Mutational analysis of a minibinder against the arginine repressor

The target is the arginine repressor from the FCB group of bacteria, or possibly one domain of it: MTEKARRHEQILALIRQEAIGTQEDLAKSLQESGILTTQSTLSKDIKELQVSKVPTGDGGFRYRIPETRSSLSGRGLFQRKLVDFVVGIDGAENMLVLKTITGHAQGVCEALDQAEWPEIVGTIAGENTIFVLCRSSEHREELGKRIAAFKGEI

The starting design is a minibinder of 70 residues: GEEARKRRVVRRVMHQFQEKVLPAKDPADFPKYEEQLRAQLREQGLTDAEIERVAAKARAFSAAVAMVPQ

In silico complex, binder last:
Amino acid sequence: MTEKARRHEQILALIRQEAIGTQEDLAKSLQESGILTTQSTLSKDIKELQVSKVPTGDGGFRYRIPETRSSLSGRGLFQRKLVDFVVGIDGAENMLVLKTITGHAQGVCEALDQAEWPEIVGTIAGENTIFVLCRSSEHREELGKRIAAFKGEI
Amino acid sequence: GEEARKRRVVRRVMHQFQEKVLPAKDPADFPKYEEQLRAQLREQGLTDAEIERVAAKARAFSAAVAMVPQ
């Protein structure tokens, strides 16, 4: 295995295991695992691996592998879509309203449909908003809490 | 500061917990993962009250994951 391949493998392992938000922290973590690198090399590595920064649920950012390269399970992929793309959770009566990053509502909504939660009567997704029709106001409140918990926010 | 250190520890330990729970085949294992989380936080000097607050969040996460099909 080449030095570059070993370094790339470790970068992917670290960003999966930890919420690393800067190149400086990534370089420090690599050094702790025995891999020395320069900022310019690491910047190239990040670009070649197509790793990007995404929001975390606590106001920070972390490096993430694009979904097409991820080995996450269905549950993990679902959690990731909620964490990465849902920016607001609200509701009125039995309608749960999810606000998303523009262009991502349909993908989040499909993931929500795949969960097959019996509390959901149906969903509609636009560009940045998902309406989730729930069977009752109590179910809407439960679903809102469940989503927030799944995102790690409660 | 000490509070900043504790926040980083909680973030790391919670992430490790979530990474065990998300792929797990058997929800019966979730209490074991919570016990590991508690031990790690205690080792890092968090108080019982602080640990319980984190553990409550961990349990809420596990309950939500149990509602999602594999």
């Amino acid at each position: 295995m080449t030095e570059k391949a070993r370094r790339h493998e470790q970068i992917l392992a670290l960003i999966r295991q930890e919420a690393i938000g800067t190149q400086e922290d990534l370089a420090k973590s690599l050094q702790e695992s025995g891999i020395l690198t320069t900022q310019s090399t690491l910047s190239k590595d990040i670009k070649e691996l197509q790793v990007s920064k995404v929001p975390t649920g606590d106001g920070g950012f972390r490096y993430r592998i694009p979904e097409t390269r991820s080995s996450l399970s269905g549950r993990g992929l679902f959690q990731r879509k909620l964490v990465d793309f849902v920016v607001g959770i609200d509701g009125a009566e039995n309608m749960l309203v999810l606000k998303t990053i523009t262009g991502h509502a349909q993908g989040v909504c499909e993931a929500l449909d795949q969960a097959e939660w019996p509390e959901i009567v149906g969903t509609i997704a636009g560009e940045n908003t998902i309406f989730v029709l729930c069977r009752s106001s109590e179910h809407r409140e439960e679903l809102g809490k469940r989503i927030a918990a799944f995102k790690g926010e409660i | 500061g000490e509070e900043a250190r504790k926040r980083r520890v909680v973030r790391r330990v919670m992430h490790q917990f979530q990474e065990k729970v998300l792929p797990a085949k058997d929800p019966a294992d979730f209490p074991k993962y919570e016990e590991q989380l508690r031990a790690q936080l205690r080792e890092q000097g968090l108080t019982d009250a602080e640990i319980e607050r984190v553990a409550a969040k961990a349990r809420a996460f596990s309950a939500a994951v149990a509602m999602v099909p594999q």

Every structure and binding outcome here comes from computation, not from experiment.

Trial 1 introduces L22D in the binder's first helix and M67D in its third. The starting design has no reliable placement on the target, so neither Leu22 nor Met67 has known contacts. The predicted outcome, with the start serving as the working design, is a loss. Trading hydrophobic side chains for carboxylates may remove useful nonpolar surface, but the variant is not reliably placed either.

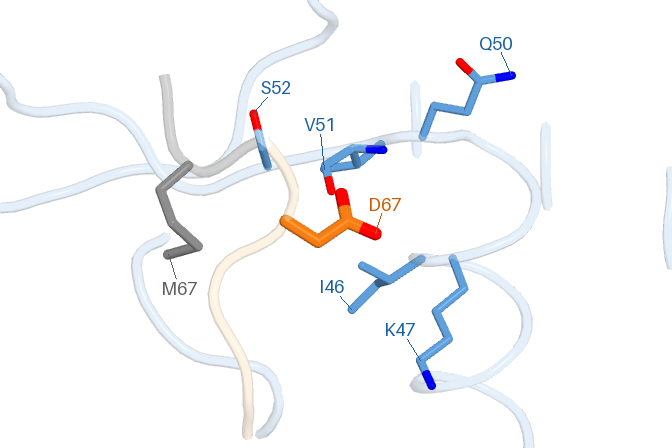
M67D near target Ile46, Lys47 and Gln50, with the old binder overlaid on the new pose, the old side chain gray, the new one orange and target residues blue. These views use one predicted model apiece and draw its polar contacts as dashes; the description keeps to bonds found in a majority of the models.

Trial 2 pairs F61W, which enlarges an aromatic ring in the third helix, with P69A in the C-terminal tail. The pair is predicted to reduce binding. The binder's position remains uncertain, and the effect of the larger ring cannot be separated from that of losing the rigid proline.

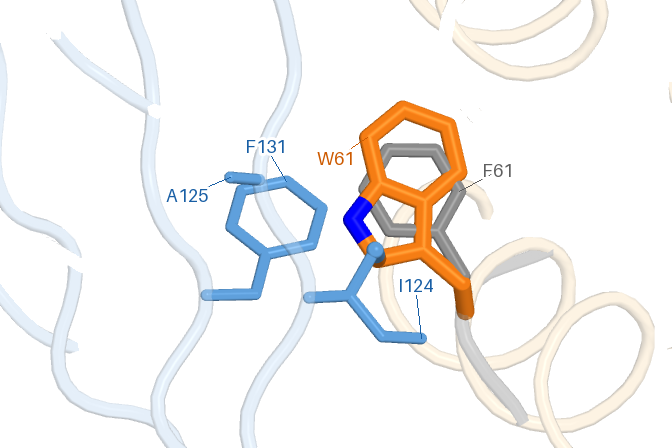
F61W near target Ile124, Ala125 and Phe131, with the binders overlaid.

Trial 3 combines A24R, in the loop after the first helix, with F61Y. This variant is dropped, since it is expected to bind worse than the working design. It adds a positive charge and a hydroxyl, but no partner can be identified for either.

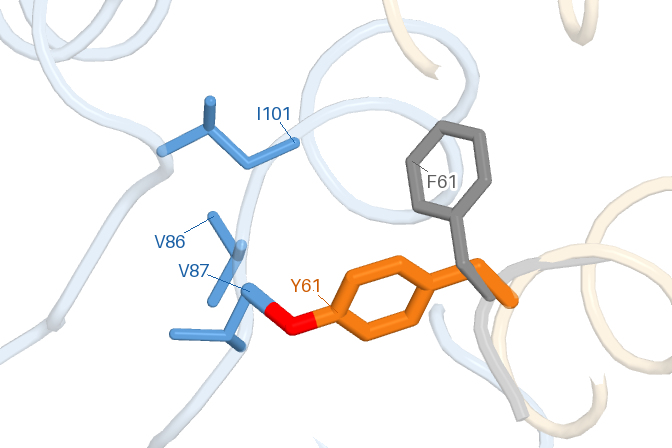
F61Y near target Val86, Val87 and Ile101, with the binders overlaid.

Trial 4 changes binder Phe61 alone, through F61P. The computed result is a loss, again without a trustworthy complex. Proline removes the aromatic ring and lacks the amide hydrogen that a helix uses for hydrogen bonding, so distortion of the third helix is a plausible contributor.

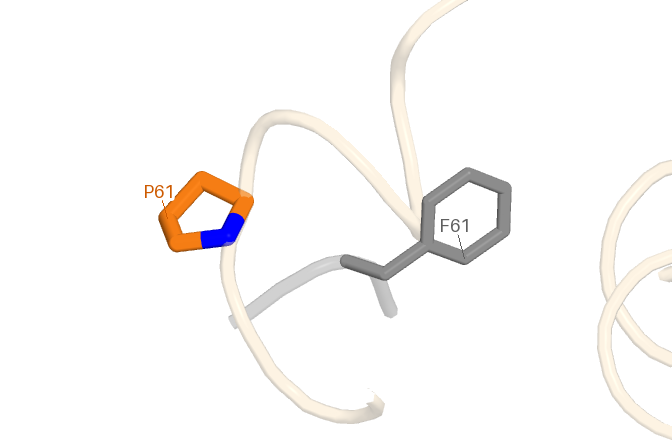
F61P in overlay, with no target residue close enough to be drawn.

Trial 5 replaces two alanines late in the third helix, through A64I and A66Q. Together they weaken modelled binding. Both add bulk, and the branched isoleucine suits a helix less well than alanine, although there are no dependable contacts against which to check either explanation.

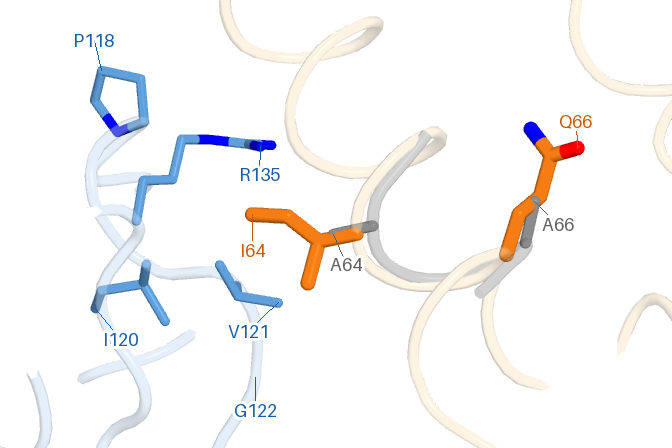
A64I and A66Q in overlay, with target Pro118, Ile120, Val121 and Arg135.

Trial 6 makes two nonpolar substitutions, A24V in the loop and F61M in the third helix. The variant is predicted to bind worse and is set aside. Every replacement of binder Phe61 so far accompanies a loss, which suggests a preference for phenylalanine, though only proline has been tested alone.

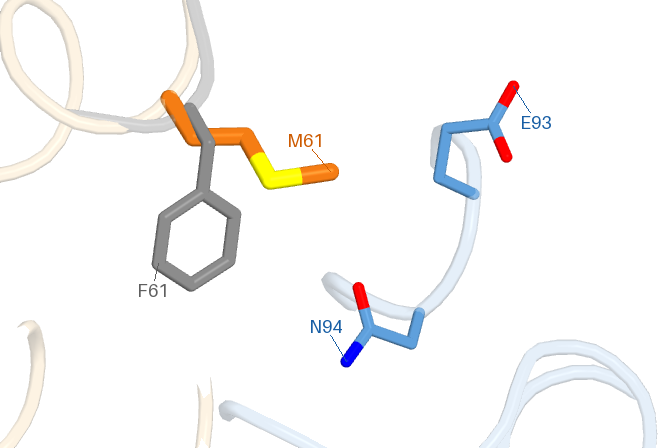
F61M in overlay, with target Glu93 and Asn94.

Trial 7 makes the single tail mutation P69Q. Compared with the working design, still the starting sequence, the predicted outcome is a loss. Binder Pro69 may usefully restrict the motion of the tail, an inference that rests on chemistry because neither design docks convincingly.

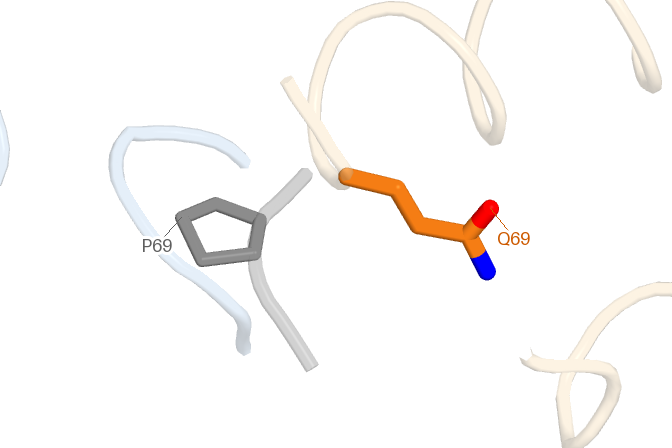
P69Q in overlay, with no target residue within drawing distance.

Trial 8 joins H15D in the first helix to A64G in the third. Their computed effect is to reduce binding. Aspartate and glycine both tend to destabilize helices, so the cost could lie in the binder's own fold, and the interface stays unresolved.

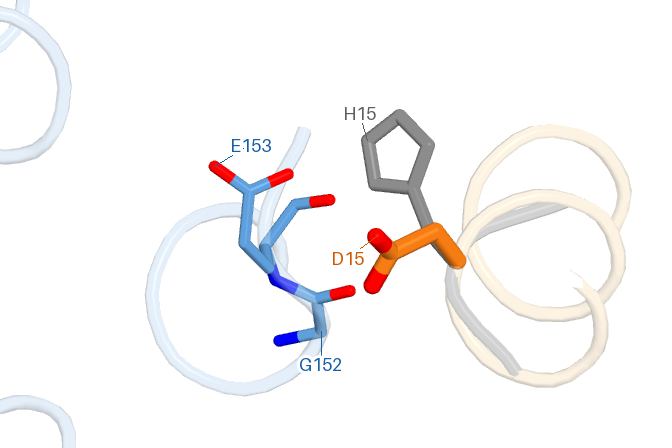
H15D near target Gly152 and Glu153, with the binders overlaid.

Trial 9 removes a positive charge from the first helix with R11G and adds one to the third with A60K. The variant is discarded for weaker predicted binding. Either the relocated charge or the flexible glycine could be responsible, and the uncertain model cannot distinguish them.

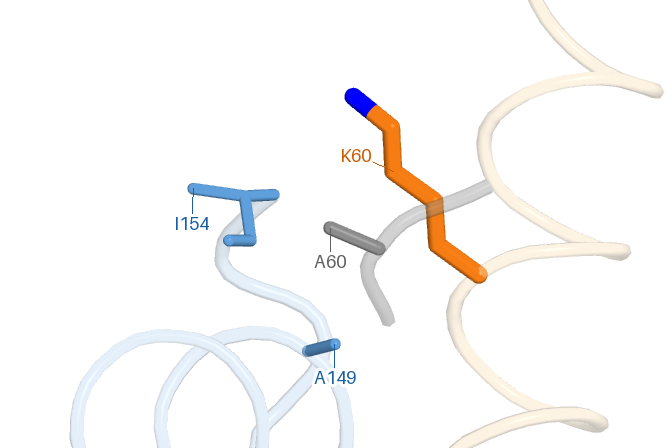
A60K with target Ala149 and Ile154.

Trial 10 replaces two prolines, through P23S just after the first helix and P69L in the tail. The modelled outcome is a loss. Greater loop flexibility would fit this result and the other replacements of binder Pro69, but no contact evidence supports that reading.

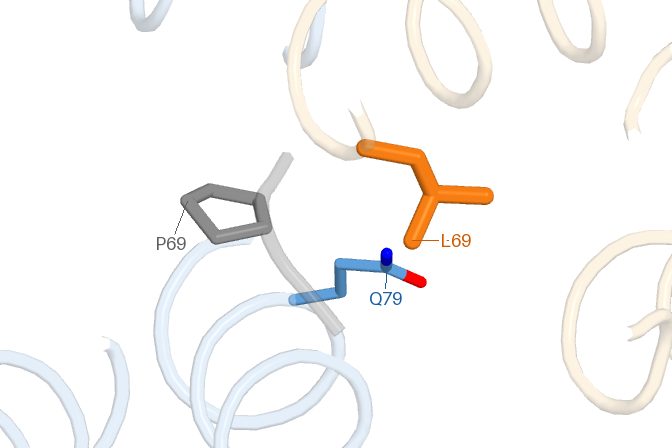
P69L near target Gln79, with the binders overlaid.

Trial 11 neutralizes a first-helix carboxylate with E19Q and exchanges one hydrophobic residue for another with M67L. These do essentially nothing to predicted binding, and the working design stays as it is. Both roughly preserve side-chain size, which may explain the tolerance, and the binder still has no settled site.

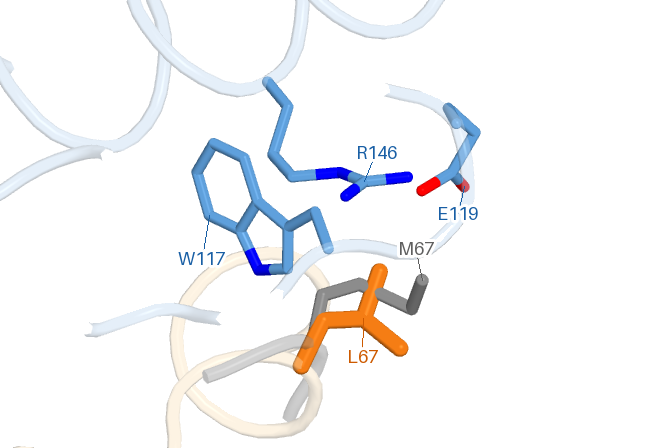
M67L with target Trp117, Glu119 and Arg146.

Trial 12 tests L22F alone, at the end of the first helix. The variant is expected to bind worse and is not kept. Since phenylalanine is also nonpolar, the size or shape of leucine may matter as well as its hydrophobicity, although no reliable structure shows how.

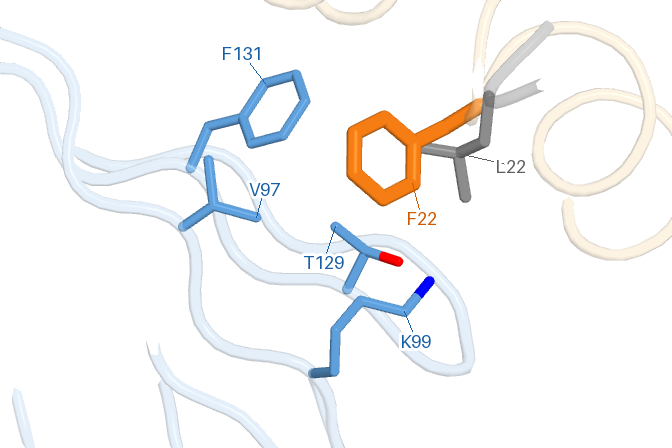
L22F in overlay, with target Val97, Lys99, Thr129 and Phe131.

Trial 13 combines Q18M, in the first helix, with M67L. The predicted outcome against the working design is a loss. Because M67L is tolerated alongside E19Q, suspicion falls on removing the polar amide of binder Gln18, but that mutation is not isolated and its contacts are undetermined.

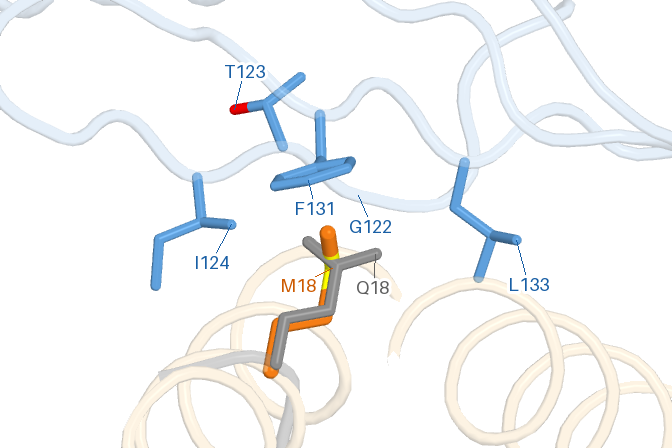
Q18M in overlay, with target Thr123, Ile124, Phe131 and Leu133.

Trial 14 places opposite charges on the first and third helices, through H15R and M67E. Computed binding is about the same, so neither is carried forward. The mutations may each be tolerated or may offset one another, and the complex remains too uncertain to decide.

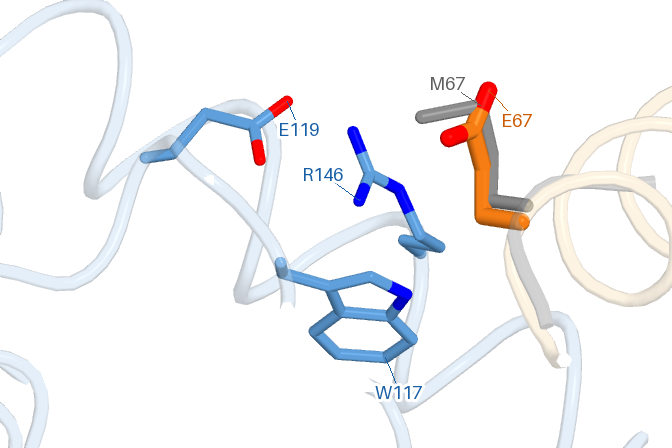
M67E with target Trp117, Glu119 and Arg146.

Trial 15 introduces V68W just beyond the third helix, where binder Val68 has no assignable contacts. The variant is a keeper, predicted to bind far better, and becomes the working design. The binder now takes a well-defined position, with Trp68 resting against target Gly74, Arg75, Phe78, Gln114, Ala115, Trp117 and Phe150. As the only mutation, V68W earns the credit. The broad indole probably fills a partly aromatic patch that valine is too short to span, burying enough surface to anchor the binder in one orientation.

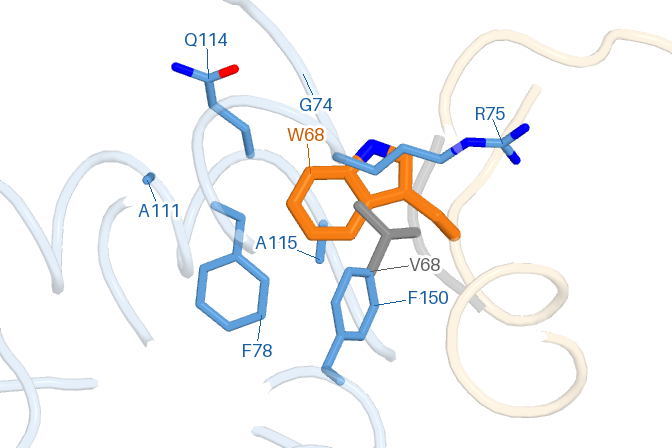
V68W with target Gly74, Arg75, Phe78, Gln114, Ala115 and Phe150.

Trial 16 applies V65Y to the design carrying Trp68. Binder Val65, in the third helix, lies against target Arg75 and Phe150. The predicted outcome is a large loss, and the mutation is rejected. With Tyr65 the binder no longer has a dependable placement. Val65 shares both of these partners with Trp68, so a long phenolic side chain likely crowds the anchoring site.

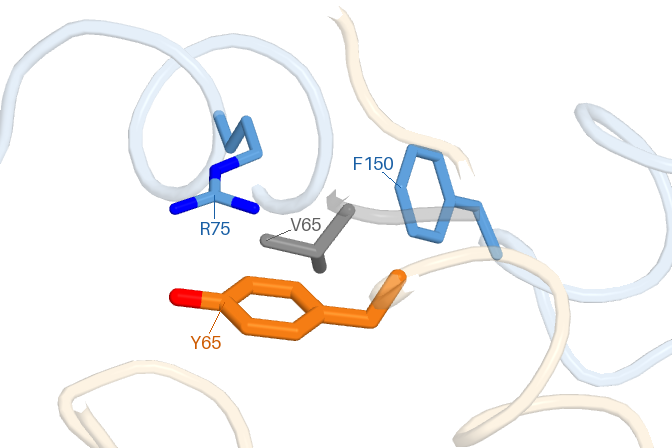
V65Y with target Arg75 and Phe150.

Trial 17 combines L22Y and A64S. Binder Leu22 contacts target Arg75, Gly76 and Gln79 and makes a backbone hydrogen bond to Arg75, while binder Ala64 sits against target Arg146 and Phe150. The pair sharply reduces modelled binding, leaving the working design unchanged. The variant's position on the target becomes uncertain. Tyrosine may be too bulky for the leucine's place, and serine may bring an unsatisfied hydroxyl against a nonpolar ring, but their shares of the loss are unknown.

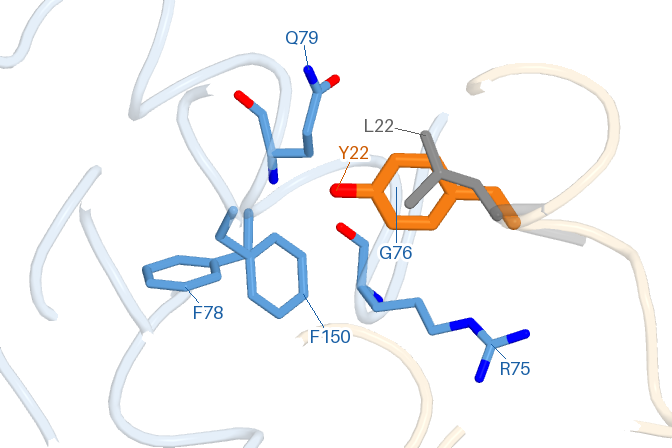
L22Y laid onto the earlier design's pose, with target Arg75, Gly76, Phe78, Gln79 and Phe150.

Trial 18 introduces H15T and K57H. Binder His15, in the first helix, touches target Gln17, and binder Lys57, in the third, touches target Ile154. The variant is predicted to bind better, and both mutations join V68W in the working design. Thr15 has no persistent partner, whereas His57 keeps the contact with Ile154. Elsewhere, binder Val10 and Val54 now meet Ile154, and binder Gln18 forms a hydrogen bond to the backbone of target Gly152. Binder Arg8 loses its packing and salt bridge with target Glu32. Closer engagement of the target's C-terminus appears to outweigh that loss, though neither mutation can be credited alone.

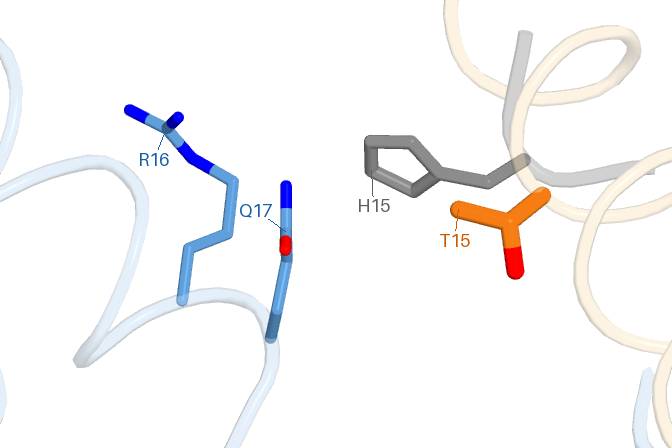
H15T with target Arg16 and Gln17.

Trial 19 alters the first helix through V10A and T15Y. Binder Val10 rests on target Ile154, while Thr15 makes no lasting contact. The computed outcome relative to the working design is a gain, and both mutations are retained. Tyr15 lies against target Arg16 and Gln17. Ala10 only grazes Ile154, and binder Val54 loses its contact with that residue as binder Arg11 gains one. The tyrosine ring probably offers the long target side chains a surface that threonine cannot, but rearrangement around the smaller alanine may also contribute.

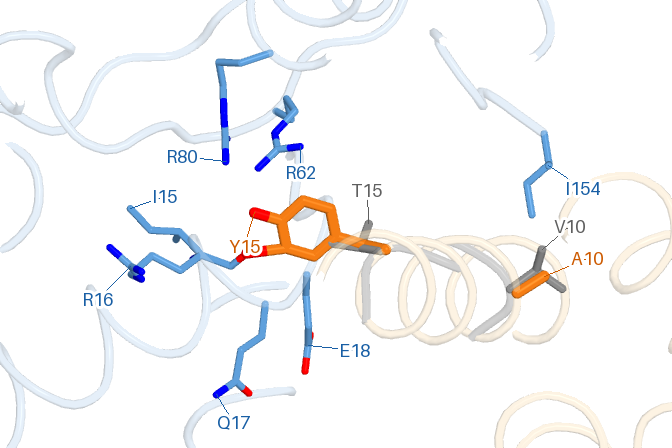
T15Y and V10A in overlay, with target Arg16, Gln17, Glu18 and Ile154.

The best design overall carries V10A, H15Y, K57H and V68W relative to the start, has a confidently modelled interface, and is predicted to bind far better than the starting design: GEEARKRRVARRVMYQFQEKVLPAKDPADFPKYEEQLRAQLREQGLTDAEIERVAAHARAFSAAVAMWPQ

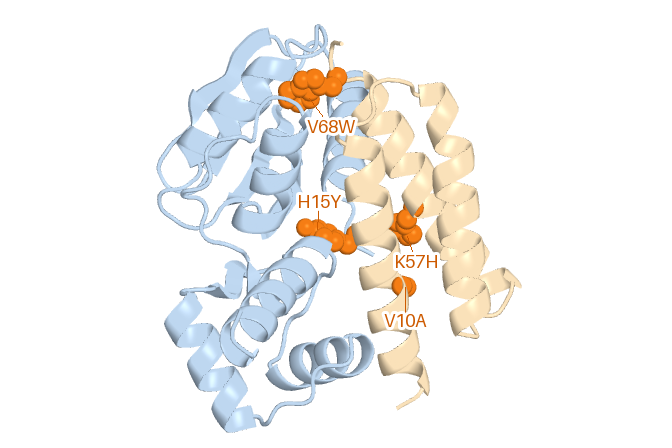
The whole final complex, with the target pale blue, the binder pale orange and the side chains that differ from the start as orange spheres.

For this target, the predictions favor above all a large aromatic side chain at binder position 68, where tryptophan meets the patch around target Phe78, Trp117 and Phe150. Beside it they favor compact nonpolar residues, with binder Ala64 and Val65 against target Phe150, and a phenyl ring at position 61 that reaches target Gln79 and Phe150. Binder Met67 contacts target Arg146 and makes a backbone hydrogen bond to Trp117, while binder Pro69 rests on target Ala115. Leucine is the preferred residue at position 22, in a stretch where binder Val21, Leu22 and Ala24 make backbone hydrogen bonds to target Arg75.

Farther from the anchor, the favored design surrounds target Ile154 with the long side chains of binder Arg11 and Met14 and the ring of His57. It also offers the Gln18 amide to the backbone of target Gly152, the Tyr15 ring to target Arg16 and Gln17, and the positive Arg12 to target Glu18 in a salt bridge. Binder Arg8 lies near the like-charged target Lys28, a possible liability that remains untested.

The predictions disfavor tyrosine at binder position 65 most clearly and, in the less certain starting background, phenylalanine at 22, proline at 61 and glutamine at 69. Replacing Ala64 is also disfavored, although only in paired mutations. Added aromatic bulk thus appears useful where the target has unoccupied surface to receive it, and costly where a smaller residue already fits.